Engineer: How does a binder grip a site where greasy side chains, exposed backbone and charges of both signs lie side by side? The target is a cupin type-2 domain-containing protein from Bacteroidales.

Target sequence: MTQPTHPIGQEINAFGQVINNKELMLVHLRLKSGEQVPPHDHKGQEVFFTVVAGTVEVTLDETETYRLSTGTVLHFPGEARVGVKAVEESEFFVYLINRQ

Starting minibinder, 93 residues: SEKERIARALEKMRDVDPELAPYIRIKEIRKNEETGGYDIIVQIKPDPELEHVFDIPRDMIDQPEGPAKFLLVIIRSALEHNPRVREAIRRAQ

Co-folded model of the target and the binder:
Amino acid sequence: MTQPTHPIGQEINAFGQVINNKELMLVHLRLKSGEQVPPHDHKGQEVFFTVVAGTVEVTLDETETYRLSTGTVLHFPGEARVGVKAVEESEFFVYLINRQ
Amino acid sequence: SEKERIARALEKMRDVDPELAPYIRIKEIRKNEETGGYDIIVQIKPDPELEHVFDIPRDMIDQPEGPAKFLLVIIRSALEHNPRVREAIRRAQ
């Protein structure tokens, strides 16, 4: 029986909910200026929000607002309801890590 | 029903994004028993092997306008910027 060979790494260039398994969900989105994702939660997960282009305002529990751009990761527990507003055309990744 | 609300939201997306709408087929709206949310399986007509799964969380379903607002942004963002989708649309024009 021959062993299959495969690369160790996989490049992911797609948009959307590009990984969704037992360990995590990875979301890659691009929003138009002024576009919003309504407040919602991700119970049971830890959230890491990072911007790769542009500027977004992230609001937690509809009370705390963070203005994010490239170079910063915002971490919060998924029980917080998150809303996103693109201040300008923006691209970001969201890592949602399942708690063990 | 919750599936009917989601289906209506998806029809509204067709009105808001007419450039993308002709190339989208909703294959299935399936409840996610683990999360209480829903998975929407979307096919791209020019490349039917290209399927996309969109998870809509319970919190969005519980909001009256939640499904429409959430799905419009998520589906549009994922598909509009997808190179295979853009190529398929270009070939069809």

Analyst: It has to cover the nonpolar patches while giving buried polar groups partners to replace water. The structures and binding effects here may be plausible, but all are computed, not measured.

Engineer: Each mutant builds on the best design so far, the reference. Binder Ser77, in helix 3, hydrogen-bonds to the backbone of target Arg30. Does S77Y make the binder stickier?

Analyst: No, it is predicted to be less sticky. No reliable bound arrangement emerges, perhaps because the ring cannot fit so near the target's strand.

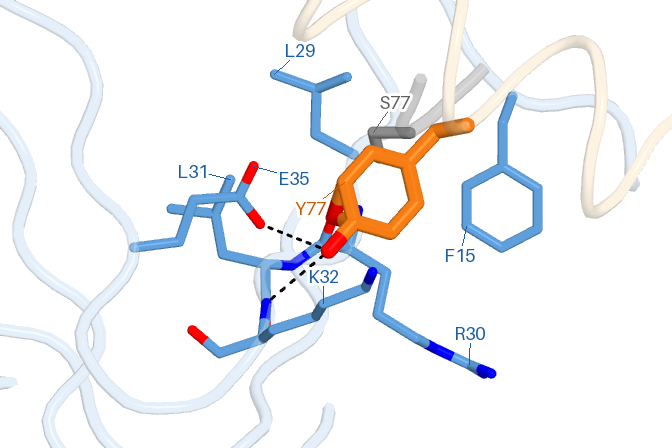
S77Y, with the old side chain gray, the new one orange, and target residues including Leu29 and Arg30 blue. These views use one predicted model apiece and draw its polar contacts as dashes; the text follows the consensus of the predictions, so the two can differ.

Engineer: Phe70, also in binder helix 3, rests against target Val37 and His40. How does F70Y change affinity?

Analyst: It probably raises it, by prediction, and this mutant becomes the reference. Tyrosine touches the same residues, so the contacts leave the hydroxyl's benefit unexplained.

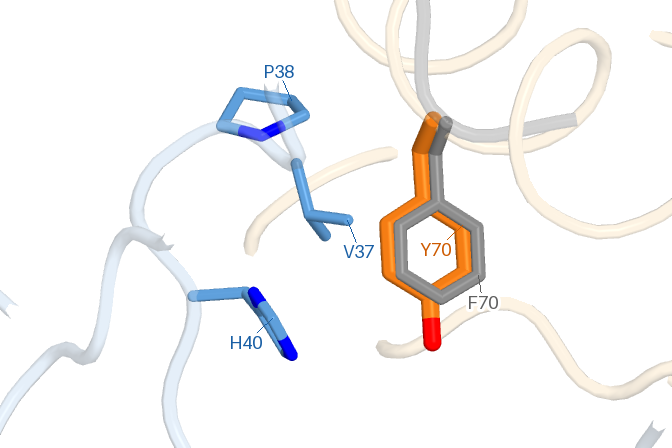
F70Y beside target Val37, Pro38 and His40.

Engineer: Further along that helix, His81 touches target Phe15 and Arg30. What would you anticipate from H81W?

Analyst: Essentially no change in predicted binding, so histidine stays. Tryptophan meets the same partners, and its extra area seems to add little.

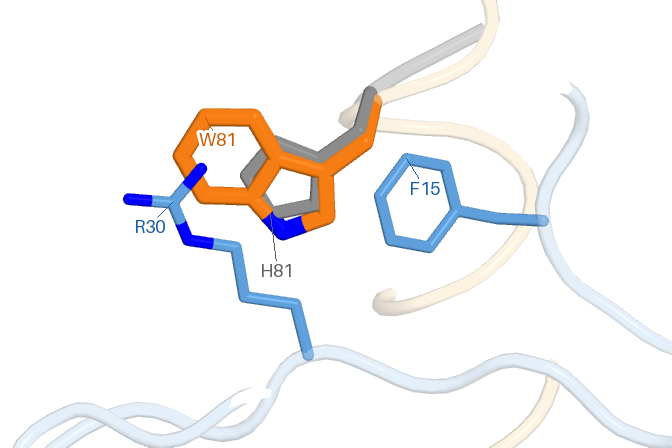
H81W beside target Phe15 and Arg30.

Engineer: Say whether D55T, A78F and H81L together hurt or help. In the reference, strand residue Asp55 grazes target Gln17 and Met25, Ala78 grazes target Phe15 and Gly16, and His81 sits as before.

Analyst: They hurt predicted binding. Binder Thr55 gains a backbone hydrogen bond to target Gln17, Phe78 makes scant contact, and Leu81 keeps histidine's partners. Other hydrogen bonds appear, while binder Val73 leaves target Glu35. No single change can be blamed.

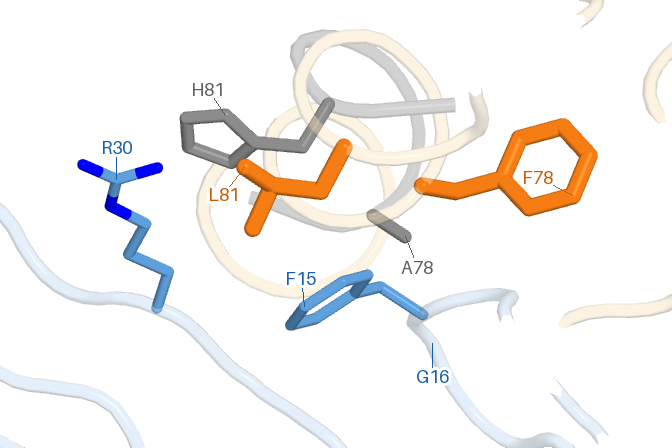
H81L and A78F near target Phe15, Gly16 and Arg30.

Engineer: Binder Val53 skims target Gln17. Asp59, in helix 2, bonds to target Asp41's backbone and pairs with target Arg81. Arg76, in helix 3, lies against target Lys32 and pairs with target Glu35. Gain, loss or no change from V53F, D59G and R76Y?

Analyst: A predicted loss. None of the new residues makes firm contact, and binder Tyr70 loses its packing. Removing the salt bridges is a plausible cause, though the changes are not separated.

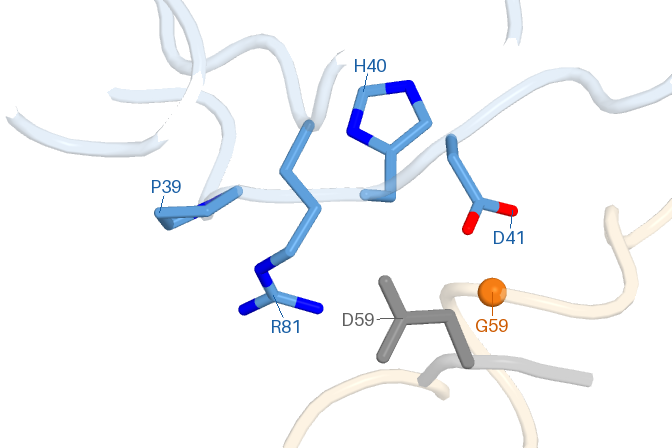
D59G near target His40, Asp41 and Arg81.

Engineer: Back to binder Ser77 and its bond to target Arg30. Does S77M make the binder stickier?

Analyst: No, far less sticky in the prediction, with no dependable placement. Methionine's side chain cannot donate a hydrogen bond and may be too long.

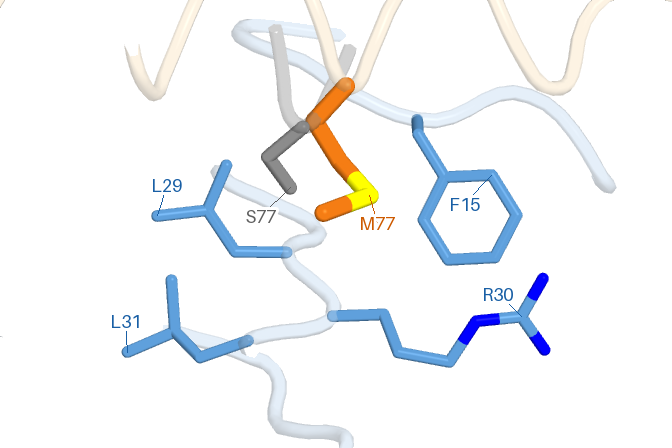
S77M near target Phe15, Leu29 and Arg30.

Engineer: R76V with S77E replaces the binder's links to target Glu35 and Arg30. How does affinity respond?

Analyst: It is expected to fall sharply, and the bound position is uncertain. Losing a positive charge and adding a negative one near target Glu35 could both contribute.

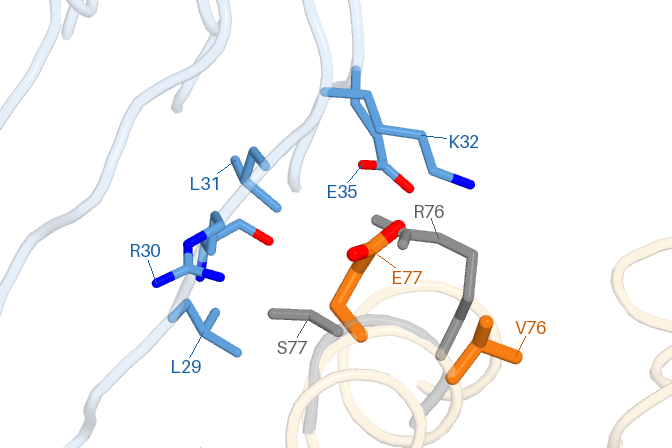
S77E and R76V near target Arg30, Lys32 and Glu35.

Engineer: Pro57, in a binder loop, leans on target His40. What would you anticipate from P57H?

Analyst: A steep decline in computed binding. Histidine finds no lasting partner, binder Asp59 loses its salt bridge, and binder Met60 leaves target Pro38. Proline's rigidity may position the neighbouring helix.

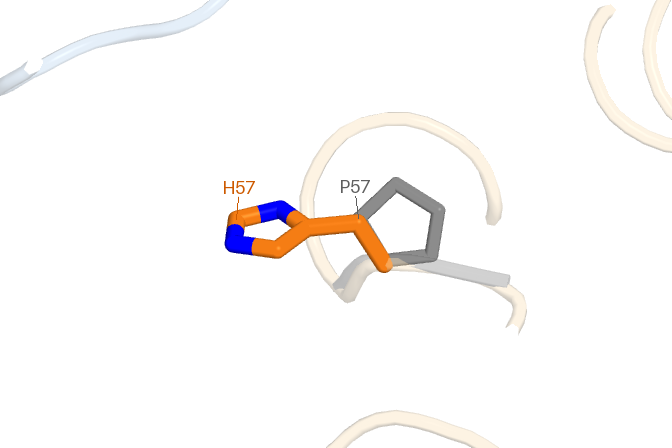
P57H, with the old binder laid onto the new pose and no target residue close enough to draw.

Engineer: Binder Arg76 touches target Lys32 and pairs with target Glu35. Does R76K hurt or help?

Analyst: It hurts, as modelled. Lysine keeps the salt bridge but stops packing against target Lys32 while remaining near its like charge. Arginine's reach and flat end may matter alongside charge.

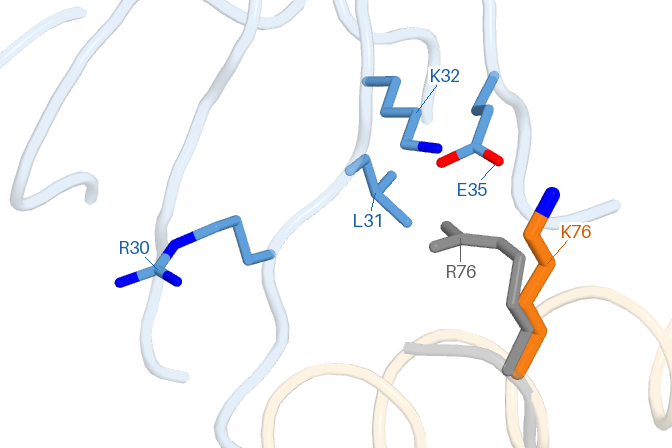
R76K beside target Lys32 and Glu35.

Engineer: Gain, loss or no change from P57Y, replacing the proline against target His40?

Analyst: A large predicted loss, with no trustworthy bound arrangement. As with histidine, the loop may need proline's stiffness or compactness.

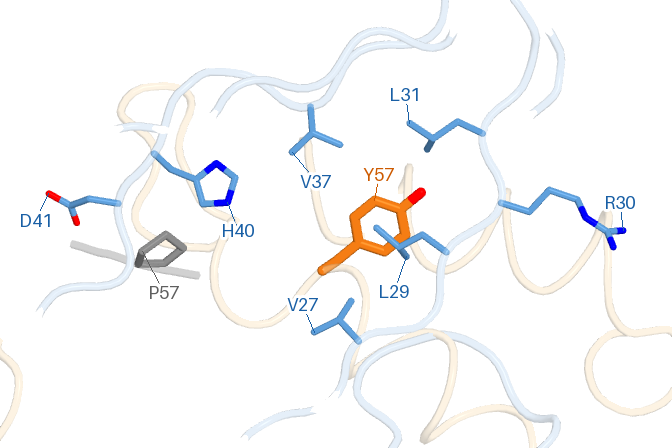
P57Y laid onto the earlier design's pose, near target Leu29, Val37 and His40.

Engineer: Binder loop residue Gln63 only brushes target Pro39 and Arg81. Does Q63Y make the binder stickier?

Analyst: No, less sticky by prediction. Tyrosine settles against target Pro38 and Pro39, so the contacts do not explain the decline.

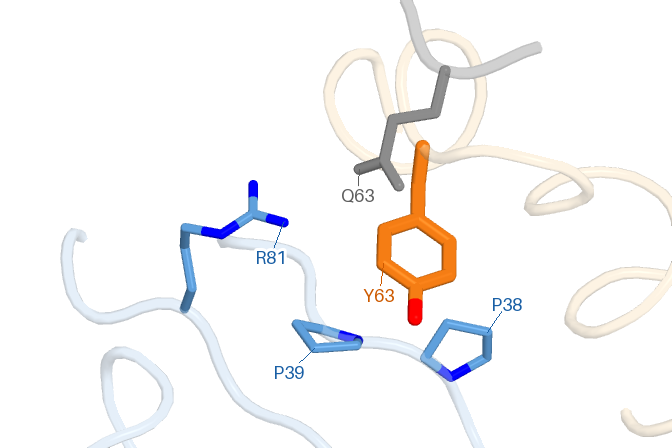
Q63Y beside target Pro38, Pro39 and Arg81.

Engineer: Binder Tyr70 spans target Val37 and His40. What does Y70H do to affinity?

Analyst: It probably lowers it, as computed. Histidine keeps target His40 but loses Val37, suggesting that a smaller, more polar ring covers this patch poorly.

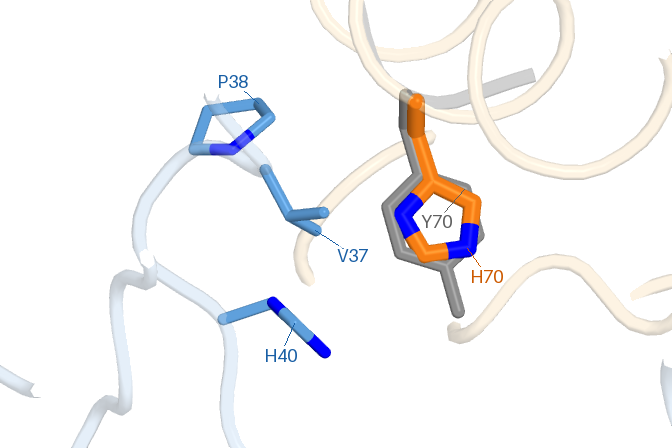
Y70H beside target Val37 and His40.

Engineer: What would you anticipate from S77Q, at the serine bonded to target Arg30's backbone?

Analyst: A large decline in predicted binding. Glutamine keeps that bond and touches target Leu29, but binder Pro57, Tyr70 and Val73 all lose packing. Its length may displace the helix.

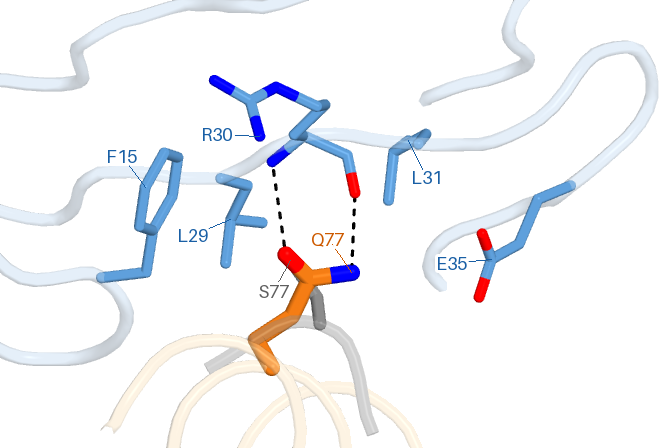
S77Q near target Leu29, Arg30 and Glu35.

Engineer: Say whether S77N, replacing that same hydrogen-bonding serine, hurts or helps.

Analyst: It helps predicted binding and joins Tyr70 in the reference. Asparagine keeps the bond and adds contact with target Leu29, while binder Tyr70 gains a hydrogen bond to target Gln17. Some packing elsewhere goes, but this amide, a carbon shorter than glutamine, seems to fit the gap.

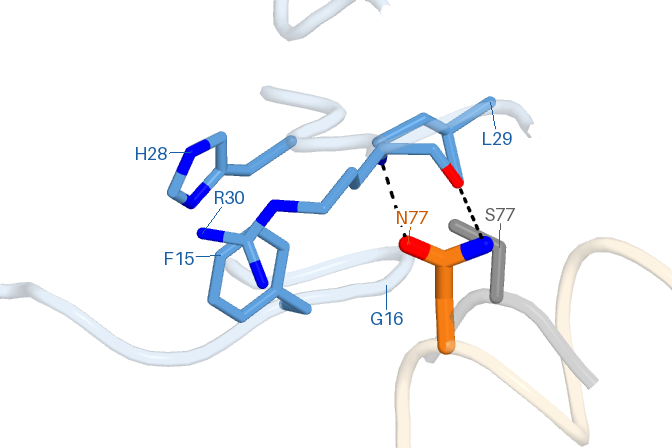
S77N near target Phe15, Leu29 and Arg30.

Engineer: Binder Met60 touches target Pro38 and His40. In helix 3, Lys69 meets target Pro38, and Val73 meets target Leu29 and Glu35. Gain, loss or no change from M60L, K69R and V73I?

Analyst: A predicted gain, and all three carry forward. Leu60 and Arg69 keep the old partners, while Ile73 also reaches target Leu31 and Val37. Fuller hydrophobic packing may help, but no change is isolated.

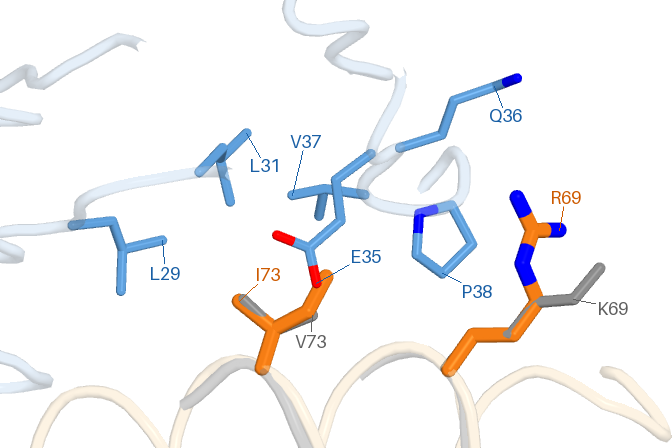
V73I and K69R near target Leu31, Glu35, Val37 and Pro38.

Engineer: Binder Arg69 rests on target Pro38, and Asn77 now touches target Phe15 and Leu29 besides making its hydrogen bond. Do R69Y and N77T make the binder stickier?

Analyst: No, much less sticky, as modelled. Tyr69 gains a hydrogen bond to target Glu35, but Thr77 lacks the one to target Arg30, and binder Leu60, Tyr70 and Ile73 lose contacts. Short, branched threonine may aim its hydroxyl poorly, though either change could be responsible.

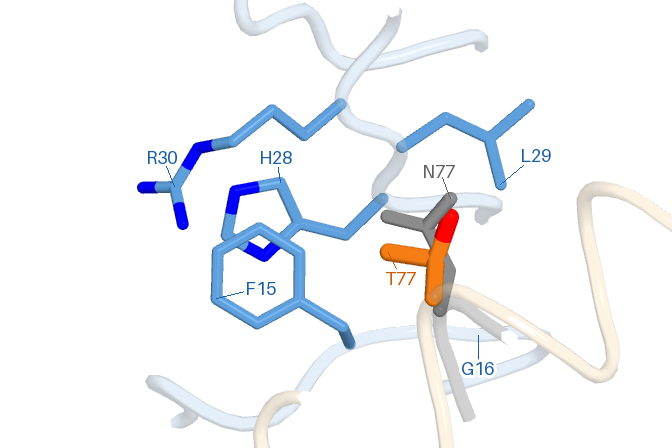
N77T near target Phe15, Leu29 and Arg30.

Engineer: Binder Asp55 makes a backbone hydrogen bond with target Gln17 and lies on target Met25, while binder His81 touches target Phe15. How do D55Y and H81L change affinity?

Analyst: Predicted affinity probably rises, and both enter the reference. The partners stay the same, but tyrosine and leucine plausibly suit greasy methionine and phenylalanine better. The credit belongs to the pair.

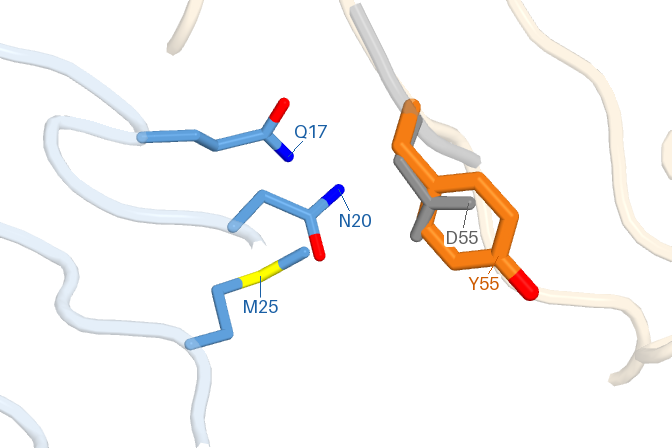
D55Y beside target Gln17, Asn20 and Met25.

Engineer: Binder Tyr55 covers target Met25, Ile74 touches target Gln17 and Leu29, and Asn77 bonds to target Arg30. What would you anticipate from Y55D, I74L and N77S?

Analyst: A large predicted decline. Asp55 keeps tyrosine's partners, but Leu74 misses target Leu29, Ser77 lacks the backbone bond here, and binder Tyr70 loses target Gln17 and His40. New contacts from binder Glu80 and Leu81 apparently cannot compensate. Each change's share is unknown.

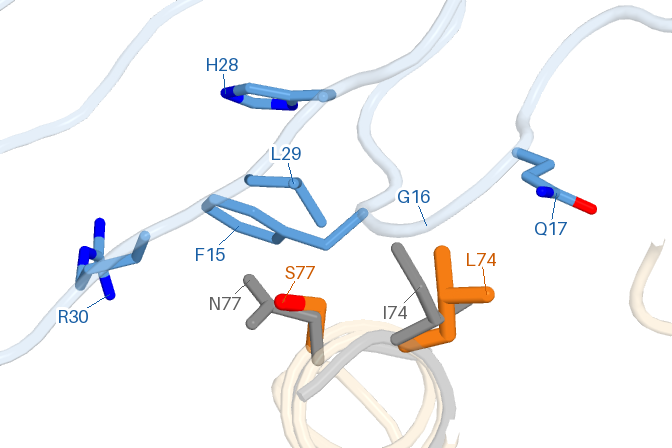
N77S and I74L near target Gln17, Leu29 and Arg30.

Engineer: Binder Arg76 now bonds to target Arg30's backbone as well as meeting target Lys32 and Glu35. Does R76Y alone hurt or help?

Analyst: It hurts predicted binding badly. Tyrosine retains only the packing against target Lys32. The lost salt bridge and hydrogen bond likely outweigh any relief from charge repulsion.

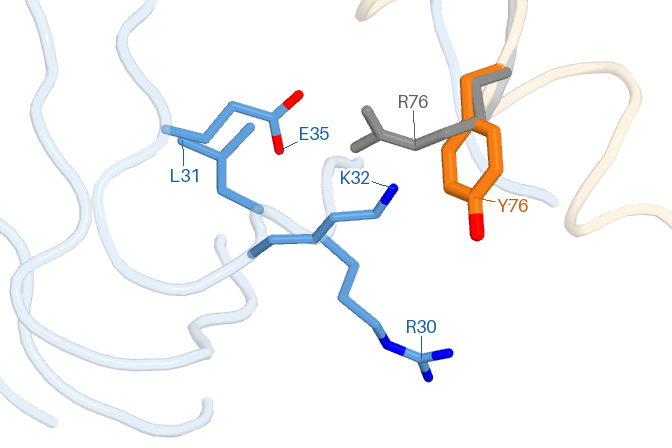
R76Y beside target Arg30, Lys32 and Glu35.

Engineer: Which design is best overall?

Analyst: The one carrying D55Y, M60L, K69R, F70Y, V73I, S77N and H81L. It is predicted to bind far better than the start, with a confidently modelled interface.

Its sequence: SEKERIARALEKMRDVDPELAPYIRIKEIRKNEETGGYDIIVQIKPDPELEHVFYIPRDLIDQPEGPARYLLIIIRNALELNPRVREAIRRAQ

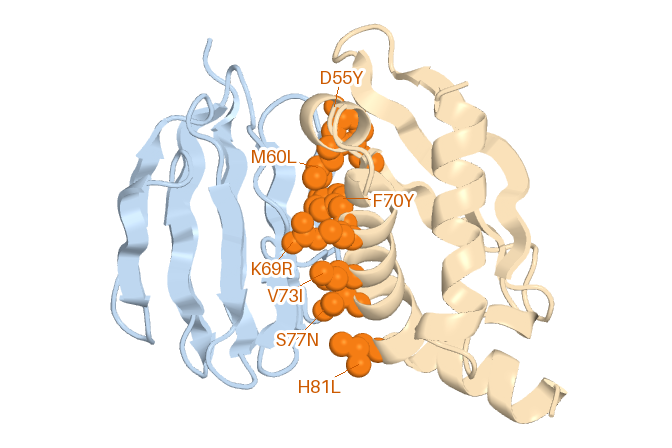
The final complex, with the target pale blue, the binder pale orange, and side chains that differ from the start as orange spheres.

Engineer: What does this target want from a binder?

Analyst: The predictions favor helix 3 as the main contact, with precisely fitted polar groups. Binder Asn77 reaches target Arg30's backbone, and Arg76 bonds there too while pairing with target Glu35. Beside them, binder Tyr70 covers target Val37 and His40 and bonds to target Gln17, while branched, hydrophobic Ile73 and Ile74 meet target Val37 and Leu29.

Elsewhere they favor keeping binder Pro57 in the loop and Asp59 opposite target Arg81. Binder Tyr55, Leu60, Arg69 and Leu81 cover target Met25, Pro38 and Phe15, although these, like Ile73, are supported only by combined changes.

They disfavor long or bulky side chains at binder position 77, aromatic replacements for Pro57, tyrosine at 63, histidine at 70, and giving up Arg76, even for lysine.